# Side-chain swaps in a minibinder against a YdeI/OmpD-associated protein

A lone tryptophan, flanked by tyrosines, methionines and a stretch rich in arginine and lysine, marked the site on the target, a bacterial YdeI/OmpD-associated family protein. The binder was an 89-residue helical minibinder. All structures and binding outcomes here came from computation, and none was measured.

Target sequence: MPGYLRQALEERGLMDAYQARPPYQRNDYVGWIDRAKRSETKVRQLEQMLDELATGDRYMKMPYHAKTAPGGNAPPGARASGLQC

Starting binder: SRRMRRIKRLKREADEEFERLKDELRRRLSPGAFEDFRLRQGFLSIEVAEAIEDAEAHGEDEEDLEEAEISARMYSRFMRRMAAAVAAQ

A model of the two together, with the target as the first chain:
């Protein structure tokens, strides 16, 4: 983890929210931000990650529901599609 | 440019492959595994889209095009691997 990303997470109090994400999301965020070559792109992408961690309901602008939430359990309507847990 | 058109074609073809596979993968995978696949696919598609936008905004310079092409090839490879896994079962 680059030091500037760790510092931003700690300053905003979002390190726990970051650690709660699945490993692929954590790796994807870091790789995405670190690969950006332009500093304005890095800043935009960093702010997007921090925003999504703060709200907790997005991943790369897509709706995301954390699996540890009780409402994320299978199935009040499980027979409907099998799409959701 | 011709390079940008190839990059956009790779993204479009991978997006179309996702649409062709998603109903079969929804049937084969647990709901949690399907959501992980869809979120991983969405990350790759969005990363390519943003790399294309950055390249266009900056005159399609060589480094921006190379980054967009690497991203598009990663996405294409991911979707081809998923298509092969579906065909094998």
């Amino acid at each position: 983890m680059p030091g500037y990303l760790r510092q931003a997470l700690e300053e905003r109090g979002l390190m726990d929210a970051y650690q709660a994400r699945p490993p692929y999301q954590r790796n994807d965020y870091v790789g995405w931000i670190d690969r950006a070559k332009r500093s304005e792109t890095k800043v935009r992408q960093l702010e997007q990650m921090l925003d999504e961690l703060a709200t907790g309901d997005r991943y790369m602008k897509m709706p995301y529901h954390a699996k540890t939430a009780p409402g994320g359990n299978a199935p009040p309507g499980a027979r409907a599609s099998g799409l959701q847990c | 440019s011709r390079r940008m058109r190839r990059i956009k074609r790779l993204k479009r073809e991978a997006d179309e492959e996702f649409e062709r596979l998603k109903d079969e993968l929804r049937r084969r995978l647990s709901p949690g595994a399907f959501e992980d696949f869809r979120l991983r696919q969405g990350f790759l598609s969005i990363e390519v889209a943003e790399a294309i936008e950055d390249a266009e905004a900056h005159g399609e310079d060589e480094e921006d095009l190379e980054e967009a092409e690497i991203s598009a090839r990663m996405y294409s490879r991911f979707m081809r691997r998923m298509a092969a896994a579906v065909a094998a079962q």

At the start, binder helix 2 ran across target Tyr24, Trp32, Met60 and Arg44, while helix 3 approached target Lys37 and Arg38. Each step made one or two swaps in the best design so far.

## Helix 3 and the basic loop

Step 1 made Ser76Arg in helix 3, where the serine had no lasting contact with the target. The prediction placed the variant far above the starting design, and the swap was kept. The arginine found no steady partner either, and binder Asp54 lost its salt bridge to target Arg44. The contacts did not explain the gain.

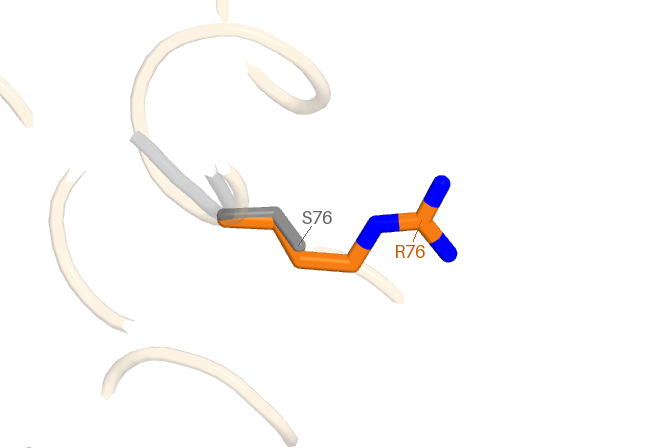
Ser76Arg, with the old side chain gray and the new one orange; target residues, blue in close-ups, were too distant to be drawn. Here and below, any dashes link polar atoms that lie close in one sampled model; only those that persist from model to model count as bonds in the text.

Step 2 tried Met74Leu at another helix 3 position without a steady target partner. Applied to the best design so far, it was predicted to disfavor binding strongly and was dropped. The leucine also stayed clear of the target, leaving no evident cause at the interface.

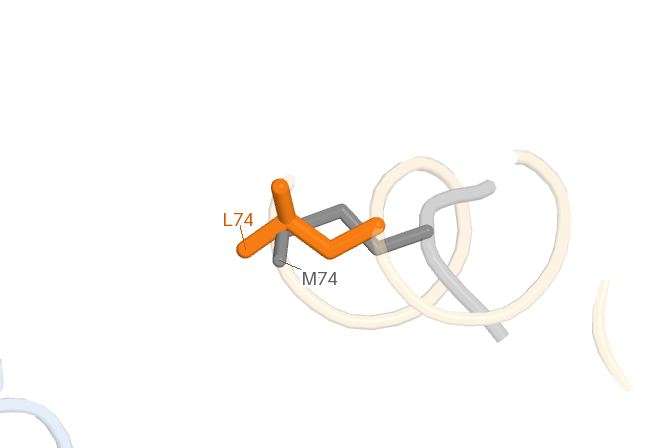
Met74Leu, with no target residue near enough to be drawn.

Step 3 combined Asp64Tyr and Ile70Glu. The aspartate had formed salt bridges with target Lys37 and Arg38, while the isoleucine had no regular contact. This variant was the stronger predicted binder, and both swaps were carried forward. Binder Tyr64 lay against target Arg38 and hydrogen-bonded to it, and Glu70 grazed target Arg35. The binder shifted: its Phe43 reached target Tyr29, Glu50 traded target Trp32 for Lys61, and Asp54 moved from target Arg38 to Arg44. Aromatic rings pack well against arginine, which may have helped, but neither swap could be credited alone.

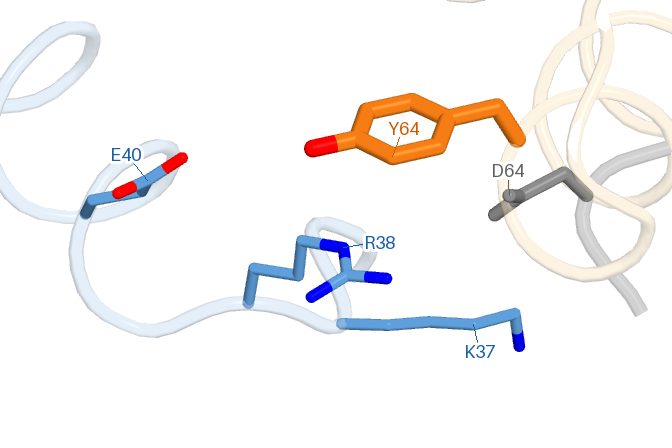
Asp64Tyr beside target Lys37, Arg38 and Glu40.

## Helix 2 and its neighbors on helix 3

Step 4 paired Phe43Leu with Glu66Asp. The phenylalanine, on helix 2, had nestled among target Asp28, Tyr29, Trp32, Tyr59 and Met60, whereas the glutamate only brushed target Lys37. With these swaps, the binder was expected to grip far more loosely, and both were discarded. It could not be placed reliably on the target. Losing the broad ring was the likelier cause, although the swaps were not separated.

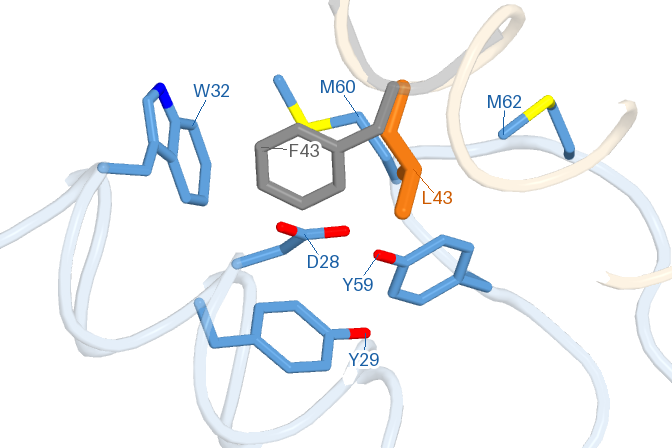
Phe43Leu among target Asp28, Tyr29, Trp32, Tyr59, Met60 and Met62.

Step 5 made Leu39Trp on helix 2, where the leucine had rested on target Tyr59, Met62 and Tyr64. Modelling put it far below the best design so far. The tryptophan kept those partners and added target Tyr24, Ala74, Pro75 and Pro76, but the binder moved and its Asp36 lost a hydrogen bond to target Tyr24. The bulky ring probably gained its contacts at the expense of the overall fit.

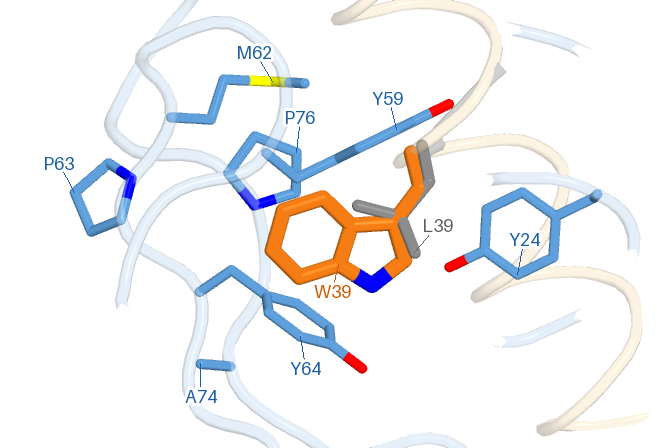
Leu39Trp with target Tyr24, Tyr59, Met62, Tyr64 and nearby residues.

Step 6 joined Asp54His, on helix 2, with Glu70Leu. The aspartate had been salt-bridged to target Arg44, and the glutamate had lightly touched target Arg35. Together the swaps disfavored predicted binding and were not kept. The histidine scarcely reached Arg44, and the leucine had no stable contact. Removing negative charge opposite these arginines plausibly weakened the attraction.

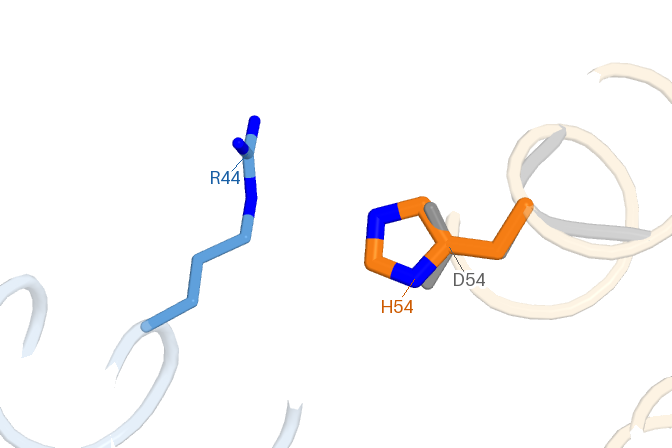
Asp54His beside target Arg44.

Step 7 introduced Glu47Tyr and Glu63Gln. Binder Glu47, on helix 2, had lain against target Trp32 and paired with Arg35, while binder Glu63, on helix 3, had touched target Lys37 and paired with Arg38. The variant was by far the weaker binder in the prediction and was set aside. No dependable arrangement of the complex emerged. Both swaps removed a charge partner for a target arginine, which may have accounted for the loss.

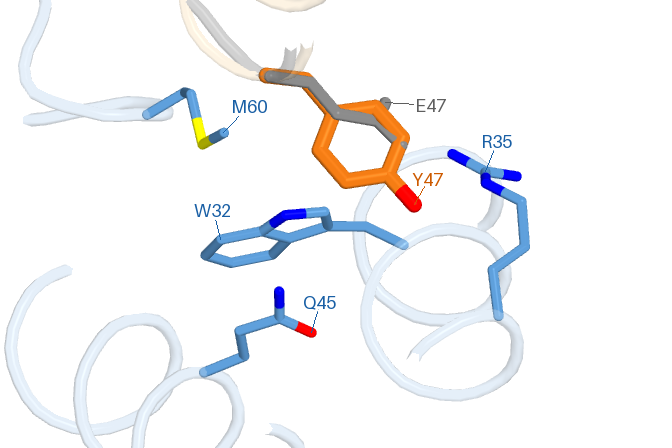
Glu47Tyr with target Trp32, Arg35, Gln45 and Met60.

Step 8 tested Phe43Tyr alone, adding a hydroxyl to the ring seated by target Trp32, Tyr59 and Met60. Once the swap was made, the modelled grip was much looser, so phenylalanine stayed. The binder's position became uncertain. The pocket may have lacked either room or a hydrogen-bond partner for the hydroxyl.

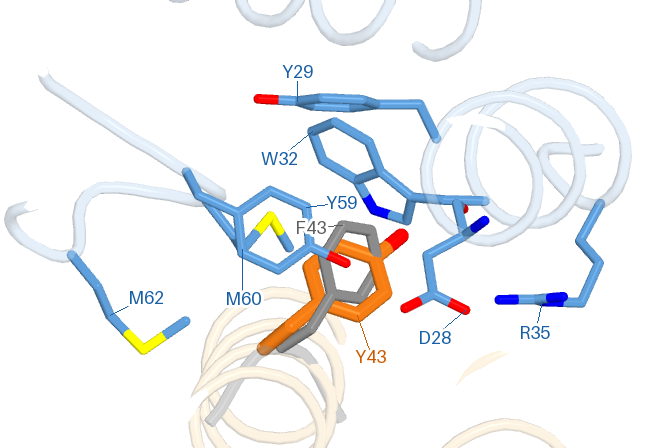
Phe43Tyr among target Asp28, Tyr29, Trp32, Arg35, Tyr59, Met60 and Met62.

Step 9 made Tyr64Glu in the binder, replacing the ring that had packed against and hydrogen-bonded to target Arg38. The computation ranked it below the best design so far. The glutamate touched Arg38 and formed a salt bridge with it, but binder Glu63 lost its own bridge to that arginine. The adjacent acids may have competed for one partner, so that giving up the ring bought little.

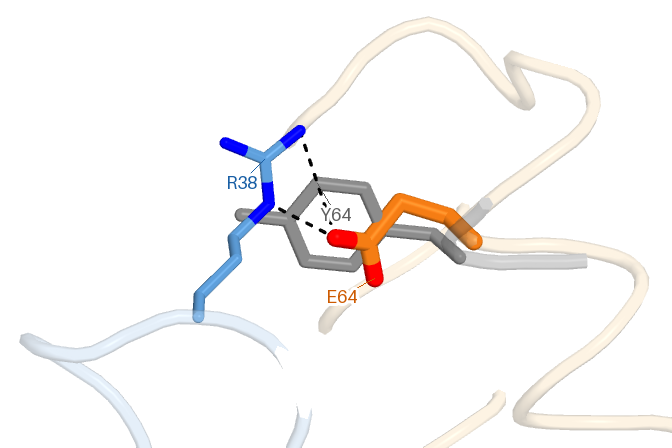
Binder Tyr64Glu beside target Arg38.

## The aromatic and methionine patch

Step 10 combined Leu39His and Glu47Met. The leucine had contacted target Tyr59, Met62 and Tyr64, and the glutamate target Trp32 and Arg35. The pair was computed to disfavor binding heavily and was dropped. The histidine retained the leucine's partners and hydrogen-bonded to target Tyr24 and the Pro63 backbone, but the methionine only skimmed Trp32 and Arg35. Binder Phe43 and Ile46 also parted from target Tyr29 and Met62, respectively. The new hydrogen bonds apparently could not offset the lost salt bridge and packing.

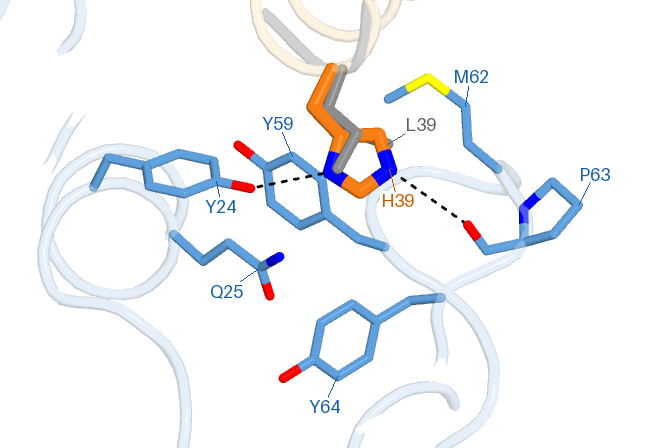
Leu39His with target Tyr24, Gln25, Tyr59, Met62, Pro63 and Tyr64.

Step 11 made Arg40Val and Glu47Asp on helix 2. The arginine had leaned on target Tyr24, and the glutamate had engaged target Trp32 and Arg35. The result was a much weaker predicted binder, and neither swap was retained. No trustworthy placement was found. Aspartate preserved the charge but may have been too short to reach Arg35, though losing the binder's arginine could also have mattered.

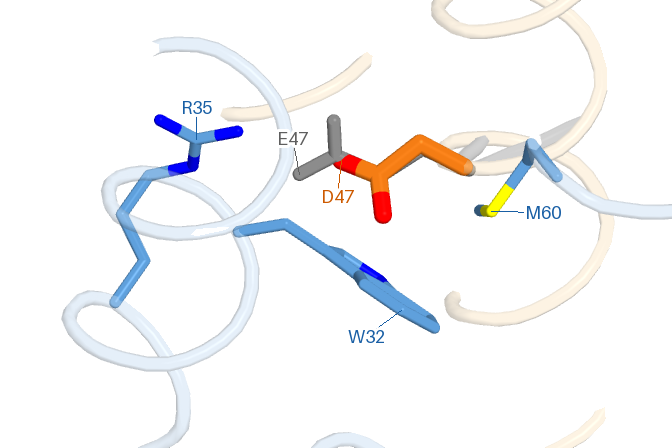
Glu47Asp with target Trp32, Arg35 and Met60.

Step 12 tried Phe43Trp, enlarging the ring held by target Asp28, Tyr29, Trp32, Tyr59 and Met60. With this swap the binder was predicted to hold on far less tightly, and it was rejected. The new ring lost Tyr29 and Tyr59, while binder Leu39, Ile46 and Asp54 lost target Tyr64, Met60 and Arg44, respectively. A poorly fitting ring seemed to unsettle contacts along the helix.

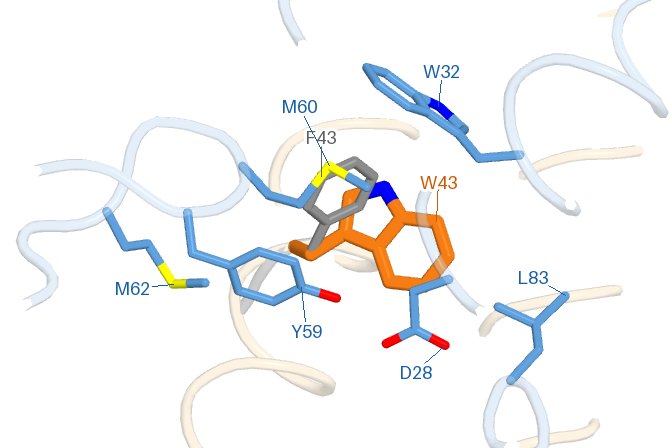
Phe43Trp among target Asp28, Trp32, Tyr59, Met60, Met62 and Leu83.

## The basic stretch from target Arg35 to Arg44

Step 13 paired Asp54Tyr with His58Tyr near the end of helix 2. The aspartate had bridged to target Arg44, and the histidine had just reached target Glu40. The prediction placed the pair below the best design so far. Binder Tyr54 lay against Arg44 and hydrogen-bonded to it, while Tyr58 had no persistent contact. A neutral hydrogen bond was perhaps a poor substitute for the charge pair.

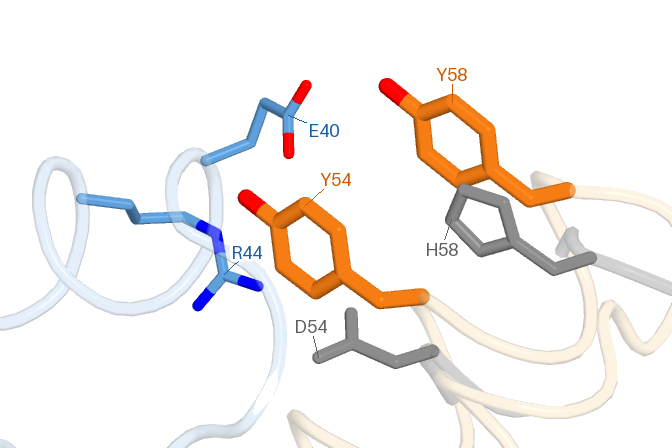
Asp54Tyr and His58Tyr with target Glu40 and Arg44.

Step 14 introduced Asp54Glu and Met74Glu. The aspartate had paired with target Arg44, and the methionine by now rested on target Arg35. In the model, the swaps strongly disfavored binding, and both were discarded. Binder Glu54 formed salt bridges with target Arg38 and Arg44, and Glu74 with target Arg35, while binder Glu63 came away from target Lys37. These contacts did not readily explain the loss, although the cost of stripping water from a charge at position 74 may have contributed.

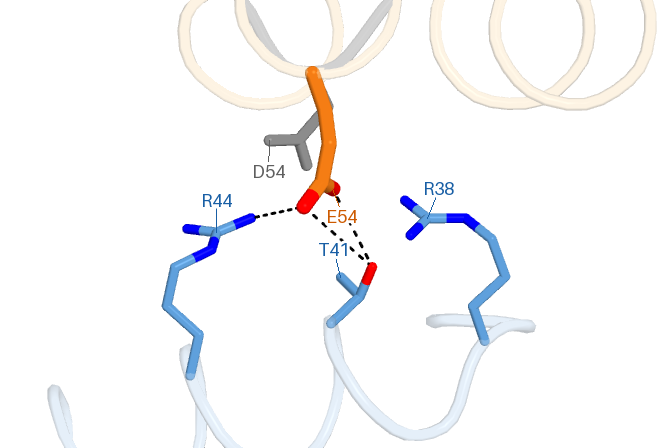
Asp54Glu with target Arg38, Thr41 and Arg44.

Step 15 made Leu39Phe and Phe43Ile. The leucine had sat on target Tyr59, Met62 and Tyr64, and the phenylalanine in the pocket beside target Trp32. This variant was computed to be much the weaker binder and was not kept. Its place on the target could not be settled. The aromatic and aliphatic side chains were probably not interchangeable, consistent with the earlier swaps at both positions.

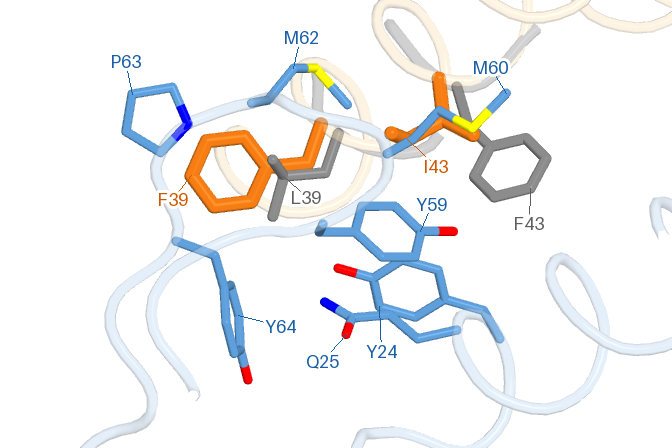
Leu39Phe and Phe43Ile with target Tyr24, Tyr59, Met60, Met62, Tyr64 and nearby residues.

Step 16 combined Glu67Asp and Met74Leu on helix 3. The glutamate had touched target Lys37 and hydrogen-bonded to its backbone, and the methionine had lain on target Arg35. Once both swaps were made, the binder was expected to grip more tightly, and they were kept. Binder Asp67 retained the glutamate's contacts, added a salt bridge to Lys37 and touched target Ala36, while Leu74 stayed against Arg35. Binder Glu70 settled on Arg35 and also paired with Lys37, although binder Tyr64 lost its hydrogen bond to target Arg38. Better charge pairing around Lys37 was a plausible cause. Met74Leu alone had fared very poorly in step 2, so either the changed surroundings suited it or Glu67Asp outweighed its cost.

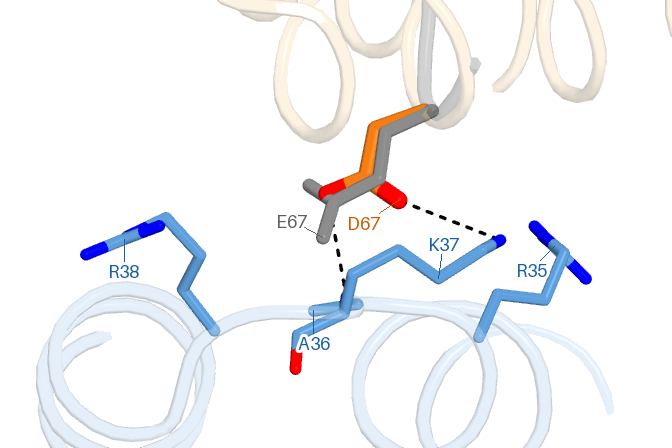
Glu67Asp with target Arg35, Ala36, Lys37 and Arg38.

## The whole interface

The best design overall came from step 16 and carried Asp64Tyr, Glu67Asp, Ile70Glu, Met74Leu and Ser76Arg. Its predicted binding was far better than that of the start, and its interface was modelled with confidence.

Final binder: SRRMRRIKRLKREADEEFERLKDELRRRLSPGAFEDFRLRQGFLSIEVAEAIEDAEAHGEDEEYLEDAEESARLYRRFMRRMAAAVAAQ

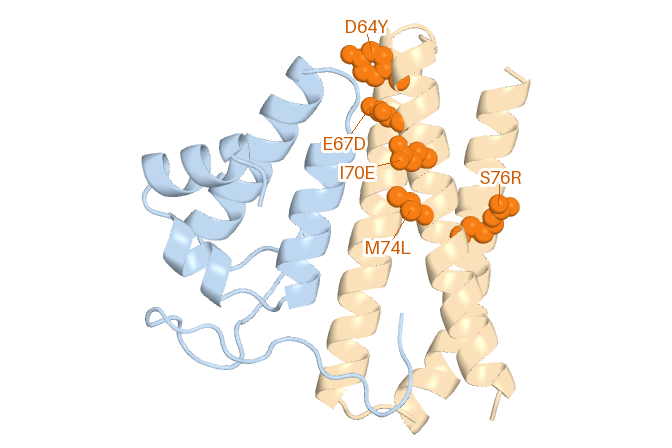
The final complex, with the target pale blue, the binder pale orange and side chains that differ from the start as orange spheres.

On binder helix 2, the predictions favored a closely fitted hydrophobic center: phenylalanine at 43 beside target Trp32, and leucine at 39 on target Tyr59, Met62 and Tyr64. Binder Ile46, never varied, covered target Met60 and Met62. Glutamate at 47 and aspartate at 54 were preferred opposite target Arg35 and Arg44, though both were tested only in paired swaps.

On helix 3, the predictions favored tyrosine at 64 against target Arg38, and a combination of acids at 63, 67 and 70 around target Lys37 and Arg38 with a nonpolar residue at 74 on target Arg35. Arginine at 76 was favored without any steady target contact.

The changes to avoid, by the same predictions, were resizing or hydroxylating the side chain at 43, putting a ring at 39, and neutralizing the acids that faced target arginines. Extra contacts or salt bridges were not in themselves a sign of better predicted binding.